The target was a helix-turn-helix transcriptional regulator from Phenylobacterium sp.

Target sequence: MDERAIYRAVGRRLRQRRRFLDLTLEDIARACSVSFQQIQKYESGTSAISVAKLVVLADALQVPASFFVENLNFESRPRTDAEVESFRANAA

Starting minibinder sequence: SALLAAIGMDISEEELEKLIDEEGEGMPFEELEDKIIAVMKEIDKRMKALEKEEGGEETPEYKRLARLLASFVRVLLRQYQKYEREVAAARAQ

Predicted complex (target, then binder):
């Protein structure tokens, strides 16, 4: 899987989780101390996300950081109940 | 709407994806996204209500809702992929 495909997959999960929580780009930008334009780039997959920033994003979105990178090859396939648990889990 | 009615159905992911594809025909992507997210939130709300009941997480209804939510999650991710390809194709012209 090339880097651009990885960035886009992470960005889709970022947008999906953010929208699920009813958060705006500005809400996440504020929580992560970046511009809302930078969050737009993350969601579209046009900008790389550092590991440190991914951890901060995961915390703001109340998911483990693994949520964004797990099972990237399976986006086109059915998933088990474990995927739902990860999506709904609090970071605790 | 047809997507909201899916909450009460024992629908396969393939059937759900066809339903979502049909619902989105002629619809701006942002509108389809909003509808899908709204149904996902309703499913989560119903699951949370069951979690507050004694034995609620053990019910067939809870397990069905969990599978349905997983299907919506995966289908929405594929809808984003489809939209990204459409945008990329338009920019290449």
């Amino acid at each position: 899987m090339d880097e651009r495909a990885i960035y886009r997959a992470v960005g889709r999960r970022l947008r999906q989780r953010r929208r699920f929580l009813d958060l705006t780009l500005e809400d996440i930008a504020r929580a992560c101390s970046v511009s809302f334009q930078q969050i737009q780039k993350y969601e579209s997959g046009t900008s790389a996300i550092s590991v440190a920033k991914l951890v901060v994003l995961a915390d703001a979105l109340q998911v483990p950081a693994s949520f964004f990178v797990e099972n990237l090859n399976f986006e086109s396939r059915p998933r088990t109940d474990a995927e739902v648990e990860s999506f709904r889990a609090n970071a605790a | 709407s047809a997507l909201l009615a899916a909450i009460g159905m024992d629908i396969s992911e393939e059937e759900l994806e066809k339903l979502i594809d049909e619902e989105g025909e002629g619809m701006p992507f942002e509108e389809l996204e909003d509808k899908i997210i709204a149904v996902m939130k309703e499913i989560d709300k119903r699951m949370k209500a069951l979690e507050k009941e004694e034995g609620g997480e053990e019910t067939p209804e809870y397990k069905r809702l969990a599978r349905l939510l997983a299907s919506f999650v995966r289908v929405l991710l594929r809808q984003y992929q489809k939209y990204e390809r459409e945008v990329a194709a338009a920019r290449a012209q």

All structures and effects on binding described here were computed, and none has been tested experimentally.

## Trial 1: R74N

Arg74, in the binder's fourth helix, lay against the target's loop residues Pro78 and Arg79 and hydrogen-bonded to the Arg79 backbone. Against the starting design, the R74N variant won on predicted affinity and became the working design. Asn74 bonded to the backbone of target Arg77 instead, while binder Arg78 lost its bond to target Glu75. A short, neutral amide probably suited this arginine-rich loop better than another positive charge.

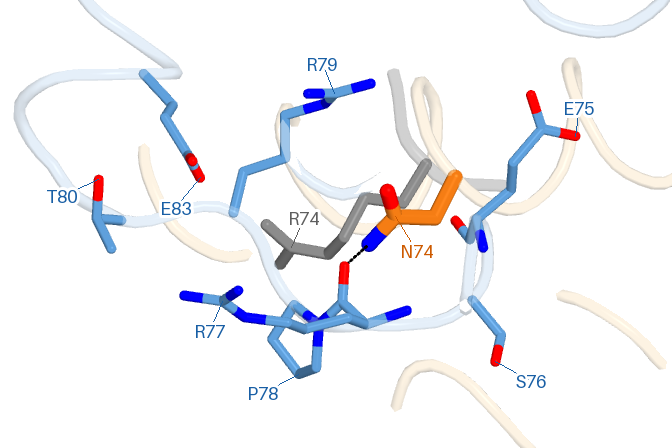
R74N near target Arg77, Pro78 and Arg79, with the old side chain gray, the new one orange and target residues blue. Dashes in these pictures mark polar contacts in a single prediction; some don't hold up in repeat predictions, and the text doesn't count them.

## Trial 2: E51Y and L76I

Binder Glu51, in helix 3, formed a salt bridge with target Arg88, and Leu76, in helix 4, rested on target Gln16. The E51Y/L76I variant lost affinity in the prediction. Tyr51 found no lasting partner, Ile76 only grazed Gln16, and other binder contacts with Gln16 disappeared. Either the missing charge or the altered branching could have been responsible.

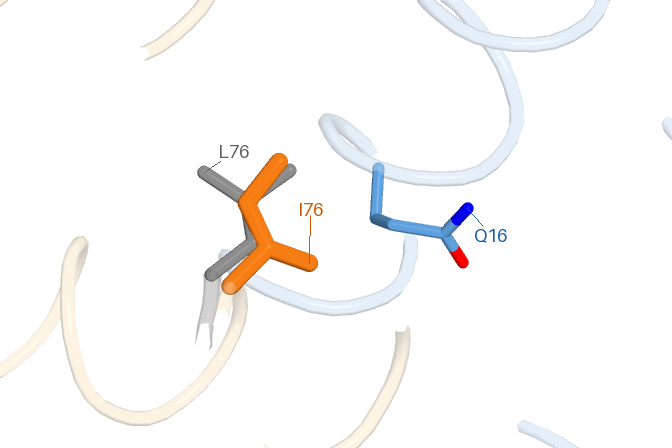
L76I beside target Gln16.

## Trial 3: M47W and V73A

Binder Met47, in helix 3, leaned on target Arg88. Val73, in helix 4, touched target Arg79 and Phe87 and made a backbone hydrogen bond to Gln16. With M47W and V73A introduced, modeled binding held about steady, and the working design was retained. Trp47 made no persistent contact, and Ala73 kept only the backbone bond. The pose shifted, bringing binder Glu13 against target Pro78 and Arg79, which may have offset the losses.

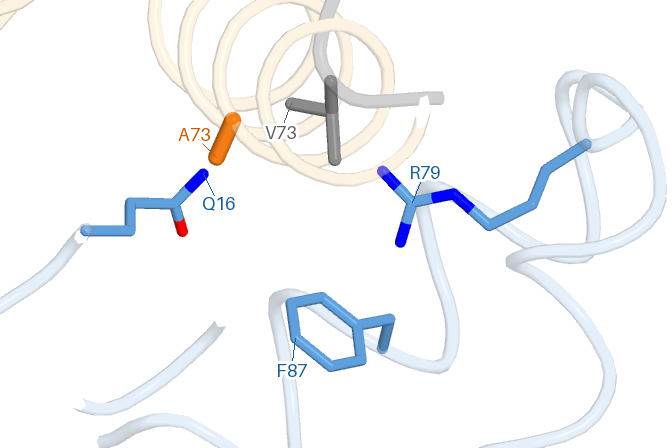
V73A with target Gln16, Arg79 and Phe87.

## Trial 4: Y80W

Binder Tyr80, in helix 4, lay across Arg12, Arg15 and Gln16 on one target helix. In the Y80W variant, predicted recognition of the target was far poorer than in the working design. No reliable binding arrangement emerged, so there were no new contacts to interpret. The larger indole may not have fitted where the tyrosine ring did.

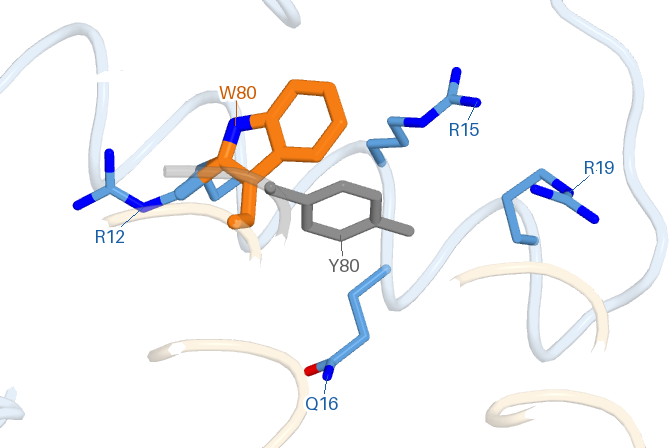
Y80W near target Arg12, Arg15, Gln16 and Arg19.

## Trial 5: D44S and Y80K

Binder Asp44, in helix 3, touched target Phe20 and paired with Arg88, while Tyr80 covered the Arg12, Arg15 and Gln16 patch. Assessed together, D44S and Y80K gave a binder predicted to underperform the working design badly. Its placement on the target was uncertain. Removing an acid and putting lysine among arginines could both have hurt.

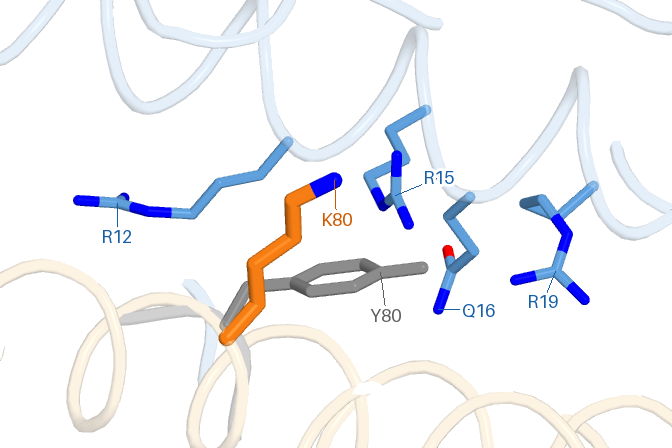
Y80K, overlaid on the earlier pose, near target Arg12, Arg15, Gln16 and Arg19.

## Trial 6: V73W and N74R

Binder Val73 contacted target Gln16, Arg79 and Phe87, and Asn74 bonded to the target's Arg77 backbone. Against the working design, the V73W/N74R variant lost heavily on computed affinity. Trp73 reached widely, to target Arg13, Gln16, Phe67, Phe74 and Phe87, and Arg74 lay against Phe74 and Arg79. However, binder Met40 and Tyr80 both left Gln16. The bulky ring may have displaced useful contacts, though this trial also undid the favorable R74N substitution.

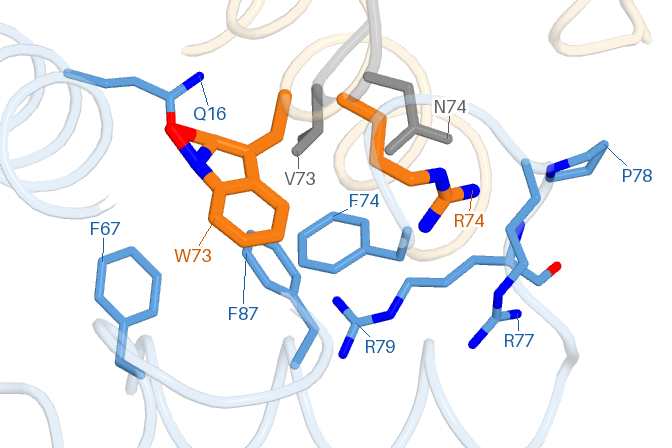
V73W and N74R among target Gln16, Phe67, Phe74, Arg79 and Phe87.

## Trial 7: V73N and Q81K

Binder Val73 offered target Gln16 only a backbone hydrogen bond while touching Arg79 and Phe87, and Gln81, farther along helix 4, rested on target Arg12. The V73N/Q81K variant gained predicted affinity and became the working design. Asn73 hydrogen-bonded to both Gln16 and Arg79 and stayed against Phe87. Binder Arg67 also engaged the target's Arg79 backbone and Asp81. Lys81 still touched Arg12, despite their like charges. The new polar network seemed the likelier source of the gain, but neither substitution was tested alone.

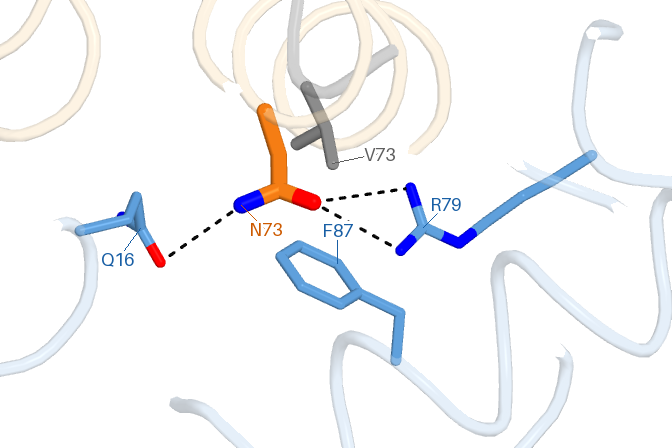
V73N with target Gln16, Arg79 and Phe87.

## Trial 8: R67E and Y80E

Binder Arg67, in helix 4, paired with target Asp81, bonded to the Arg79 backbone and touched Val84. Tyr80 still spanned target Arg12, Arg15 and Gln16. Introducing R67E and Y80E gave much looser modeled binding. Glu80 formed a salt bridge with Arg15, but Glu67 had no stable partner, and binder Ala70 and Asn73 lost their bonds to Arg79. The new ion pair apparently could not replace the ring and the loop contacts.

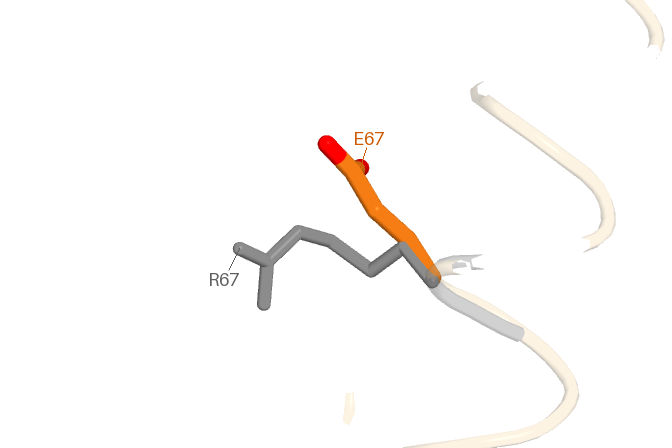
R67E, with the old binder overlaid on the new pose and no target residue near enough to draw.

## Trial 9: Y80F and K81Q

Binder Tyr80 and Lys81 both touched target Arg12, with the tyrosine extending to Arg15 and Gln16. In the Y80F/K81Q variant, computed recognition was far poorer than in the working design. Phe80 kept the arginines but lost Gln16, Gln81 stayed on Arg12, and binder Arg67 lost its bond to the Arg79 backbone. These modest changes did not readily explain so large a drop. The tyrosine hydroxyl may have mattered, or Lys81 may have helped more than its charge suggested.

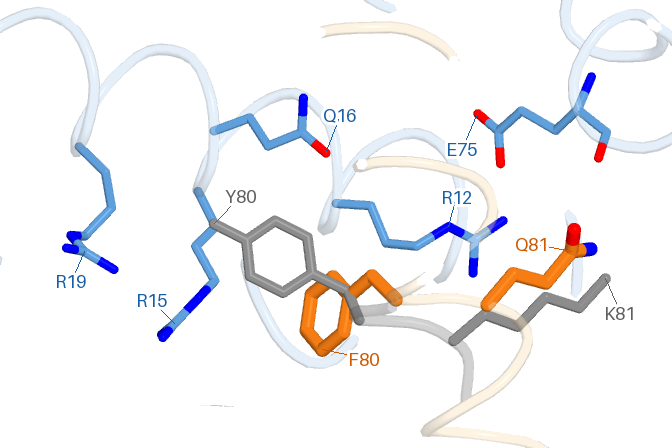
Y80F and K81Q near target Arg12, Arg15 and Gln16.

## Trial 10: E33K

Binder Glu33, in helix 3, formed salt bridges with target Arg15 and Arg19. When E33K was assessed, the binder was predicted to fall far short of the working design. No dependable complex was obtained. Reversing the charge probably turned attraction to these arginines into repulsion.

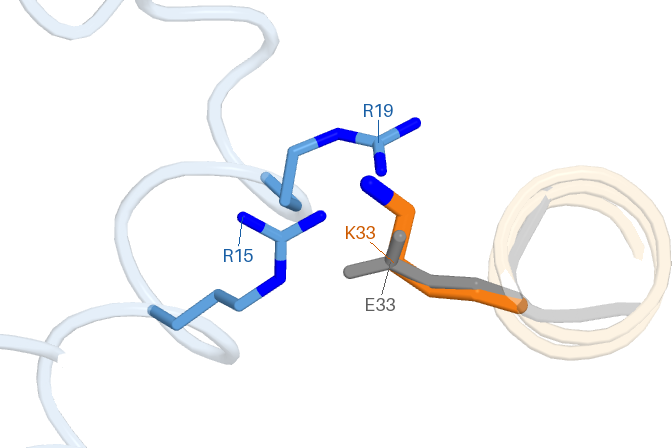
E33K, overlaid on the earlier pose, beside target Arg15 and Arg19.

## Trial 11: E13T and D44F

Binder Glu13, in helix 2, touched target Pro78, and Asp44 contacted target Phe20 and Arg88. Against the working design, the E13T/D44F variant lost by a wide margin on predicted affinity. Thr13 made no lasting contact. Phe44 stayed on Phe20 but could not form the salt bridge, and binder Met47 and Glu51 also released Arg88. Weakening the hold on both Pro78 and Arg88 may have been too costly.

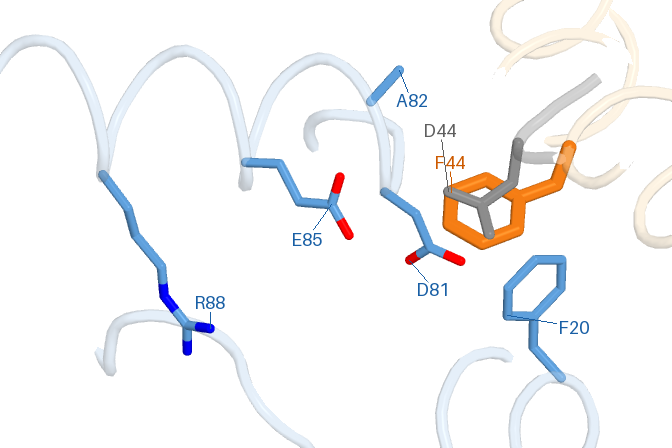
D44F near target Phe20 and Arg88.

## Trial 12: E51W

Binder Glu51 paired with target Arg88, alongside Asp44. The E51W variant lost modeled affinity. Trp51 had no consistent partner, and binder Asp44 and Met47 also lost Arg88, although Glu13 gained contacts with target Arg79. As with the earlier tyrosine, an aromatic ring here seemed to give up an ion pair without finding a surface to cover.

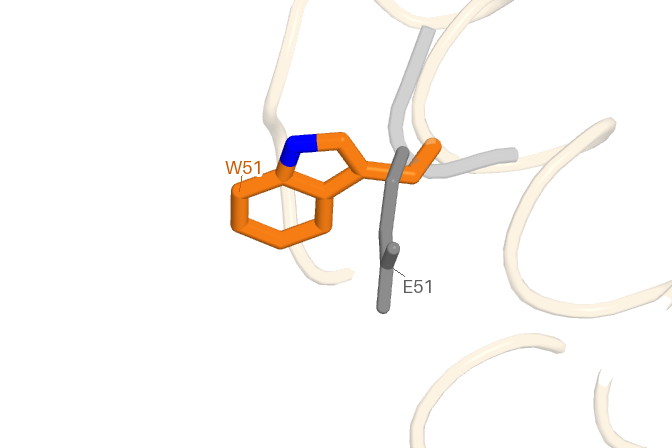
E51W, with the old binder overlaid on the new pose and no target residue near enough to draw.

## Trial 13: D44W

Binder Asp44 sat against target Phe20 and formed a salt bridge with Arg88. With D44W introduced, predicted binding stayed about level, and the substitution was not carried forward. Trp44 touched Phe20 and target Ala92. Both it and Glu51 now lacked a salt bridge to Arg88, but binder Tyr62 met that arginine and Lys48 bonded to the Ala92 backbone. These new contacts plausibly compensated, suggesting that the acid at 44 was not indispensable.

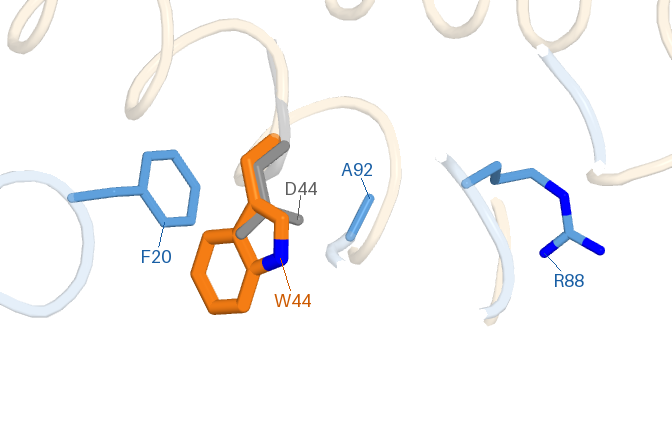
D44W with target Phe20, Arg88 and Ala92.

## Trial 14: A66D

Binder Ala66, in helix 4, only brushed target Val84. In the A66D variant, expected recognition was much poorer than in the working design. Asp66 made only glancing contact with target Arg88, while neighboring binder Arg67 lost its bonds to target Arg79 and Asp81. A poorly paired carboxylate may have unsettled this part of the interface.

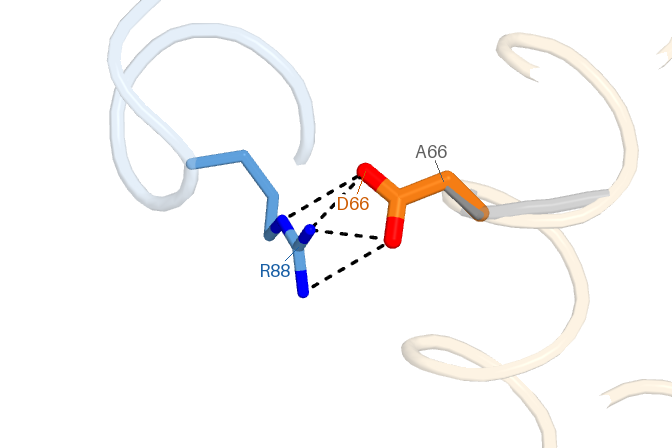
A66D near target Arg88, with the old binder overlaid on the new pose.

## Trial 15: R67H and L69V

Binder Arg67 engaged target Arg79, Asp81 and Val84, and Leu69, also in helix 4, rested on target Phe87. Assessed together, R67H and L69V left the binder far behind the working design in the predictions. His67 just reached Val84, and Val69 lost Phe87. Binder Ala70, Asn73 and Asn74 also lost hydrogen bonds to the target loop. Both replacements were shorter and probably lacked the reach to support this network.

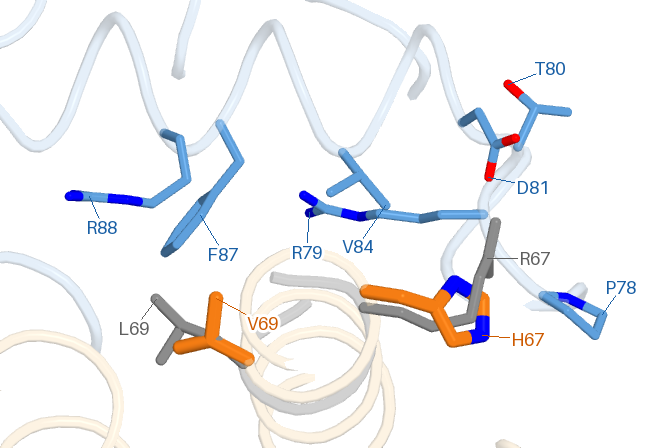
R67H and L69V near target Arg79, Asp81, Val84 and Phe87.

## Trial 16: L77P

Binder Leu77, within helix 4, lay against target Arg12, Arg13 and Glu75. Against the working design, the L77P variant lost heavily on computed affinity. Pro77 touched Gln16 and Glu75 but neither arginine, and binder Asp44, Met47 and Glu51 all lost the distant target Arg88. Proline cannot donate a backbone hydrogen bond, so it may have distorted the helix as well as removing leucine's surface.

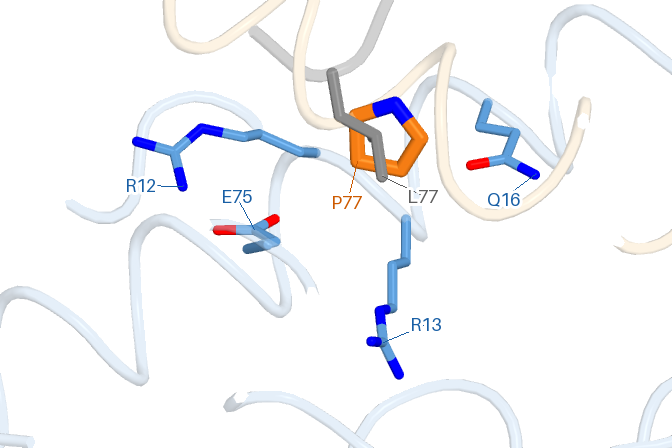
L77P among target Arg12, Arg13, Gln16 and Glu75.

## Trial 17: E33M and D44E

Binder Glu33 paired with target Arg15 and Arg19, and Asp44 contacted target Phe20 and Arg88. The E33M/D44E variant lost a great deal of predicted affinity and could not be placed reliably on the target. Given the E33K result, losing the acid at 33 was the likelier cause, though the longer side chain at 44 could have contributed.

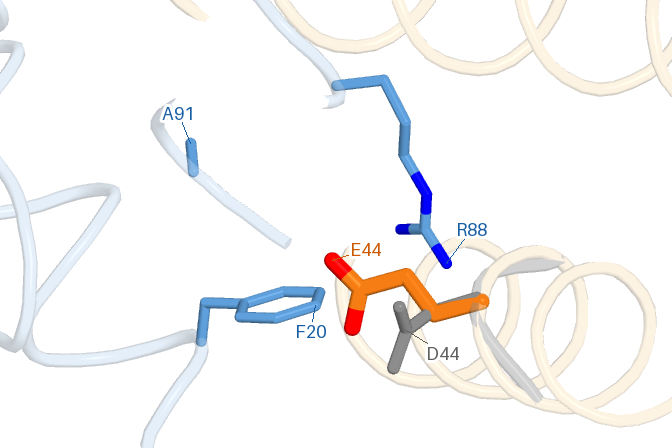
D44E, overlaid on the earlier pose, near target Phe20, Arg88 and Ala91.

## What the target wants from a binder

The best design came from trial 7 and carried V73N, R74N and Q81K. It was predicted to bind far better than the start, with a confidently modeled interface.

Final sequence: SALLAAIGMDISEEELEKLIDEEGEGMPFEELEDKIIAVMKEIDKRMKALEKEEGGEETPEYKRLARLLASFNNVLLRQYKKYEREVAAARAQ

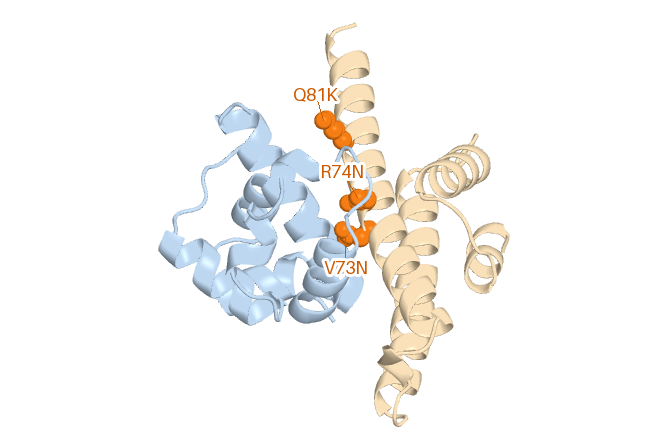
The final complex, with the target pale blue, the binder pale orange and the substituted side chains as orange spheres.

The predictions favored acids along binder helix 3 facing the target's arginines: Glu33 for Arg15 and Arg19, and Glu51 for Arg88. Asp44 also paired with Arg88, though tryptophan was tolerated there. Binder Asp34, Ile37, Met40 and Lys41 completed the face against target Arg19, Phe20 and Asp22, but were never varied.

On helix 4, the predictions favored small, neutral hydrogen-bonding side chains at 73 and 74, facing target Gln16 and the Arg77 to Arg79 loop. They also favored a long basic residue at 67 to reach target Asp81, and leucines at 69, 76 and 77, although only position 77 was tested alone. Tyr80 appeared best left in place, since every variant replacing it fared far worse, even the one with phenylalanine. The contribution of Lys81 remained unresolved.

The predictions argued against losing the acid at 33, aromatics at 51, aspartate at 66 and proline at 77. Extra contacts, such as those of Trp73, did not ensure a better predicted binder when established ones were lost elsewhere.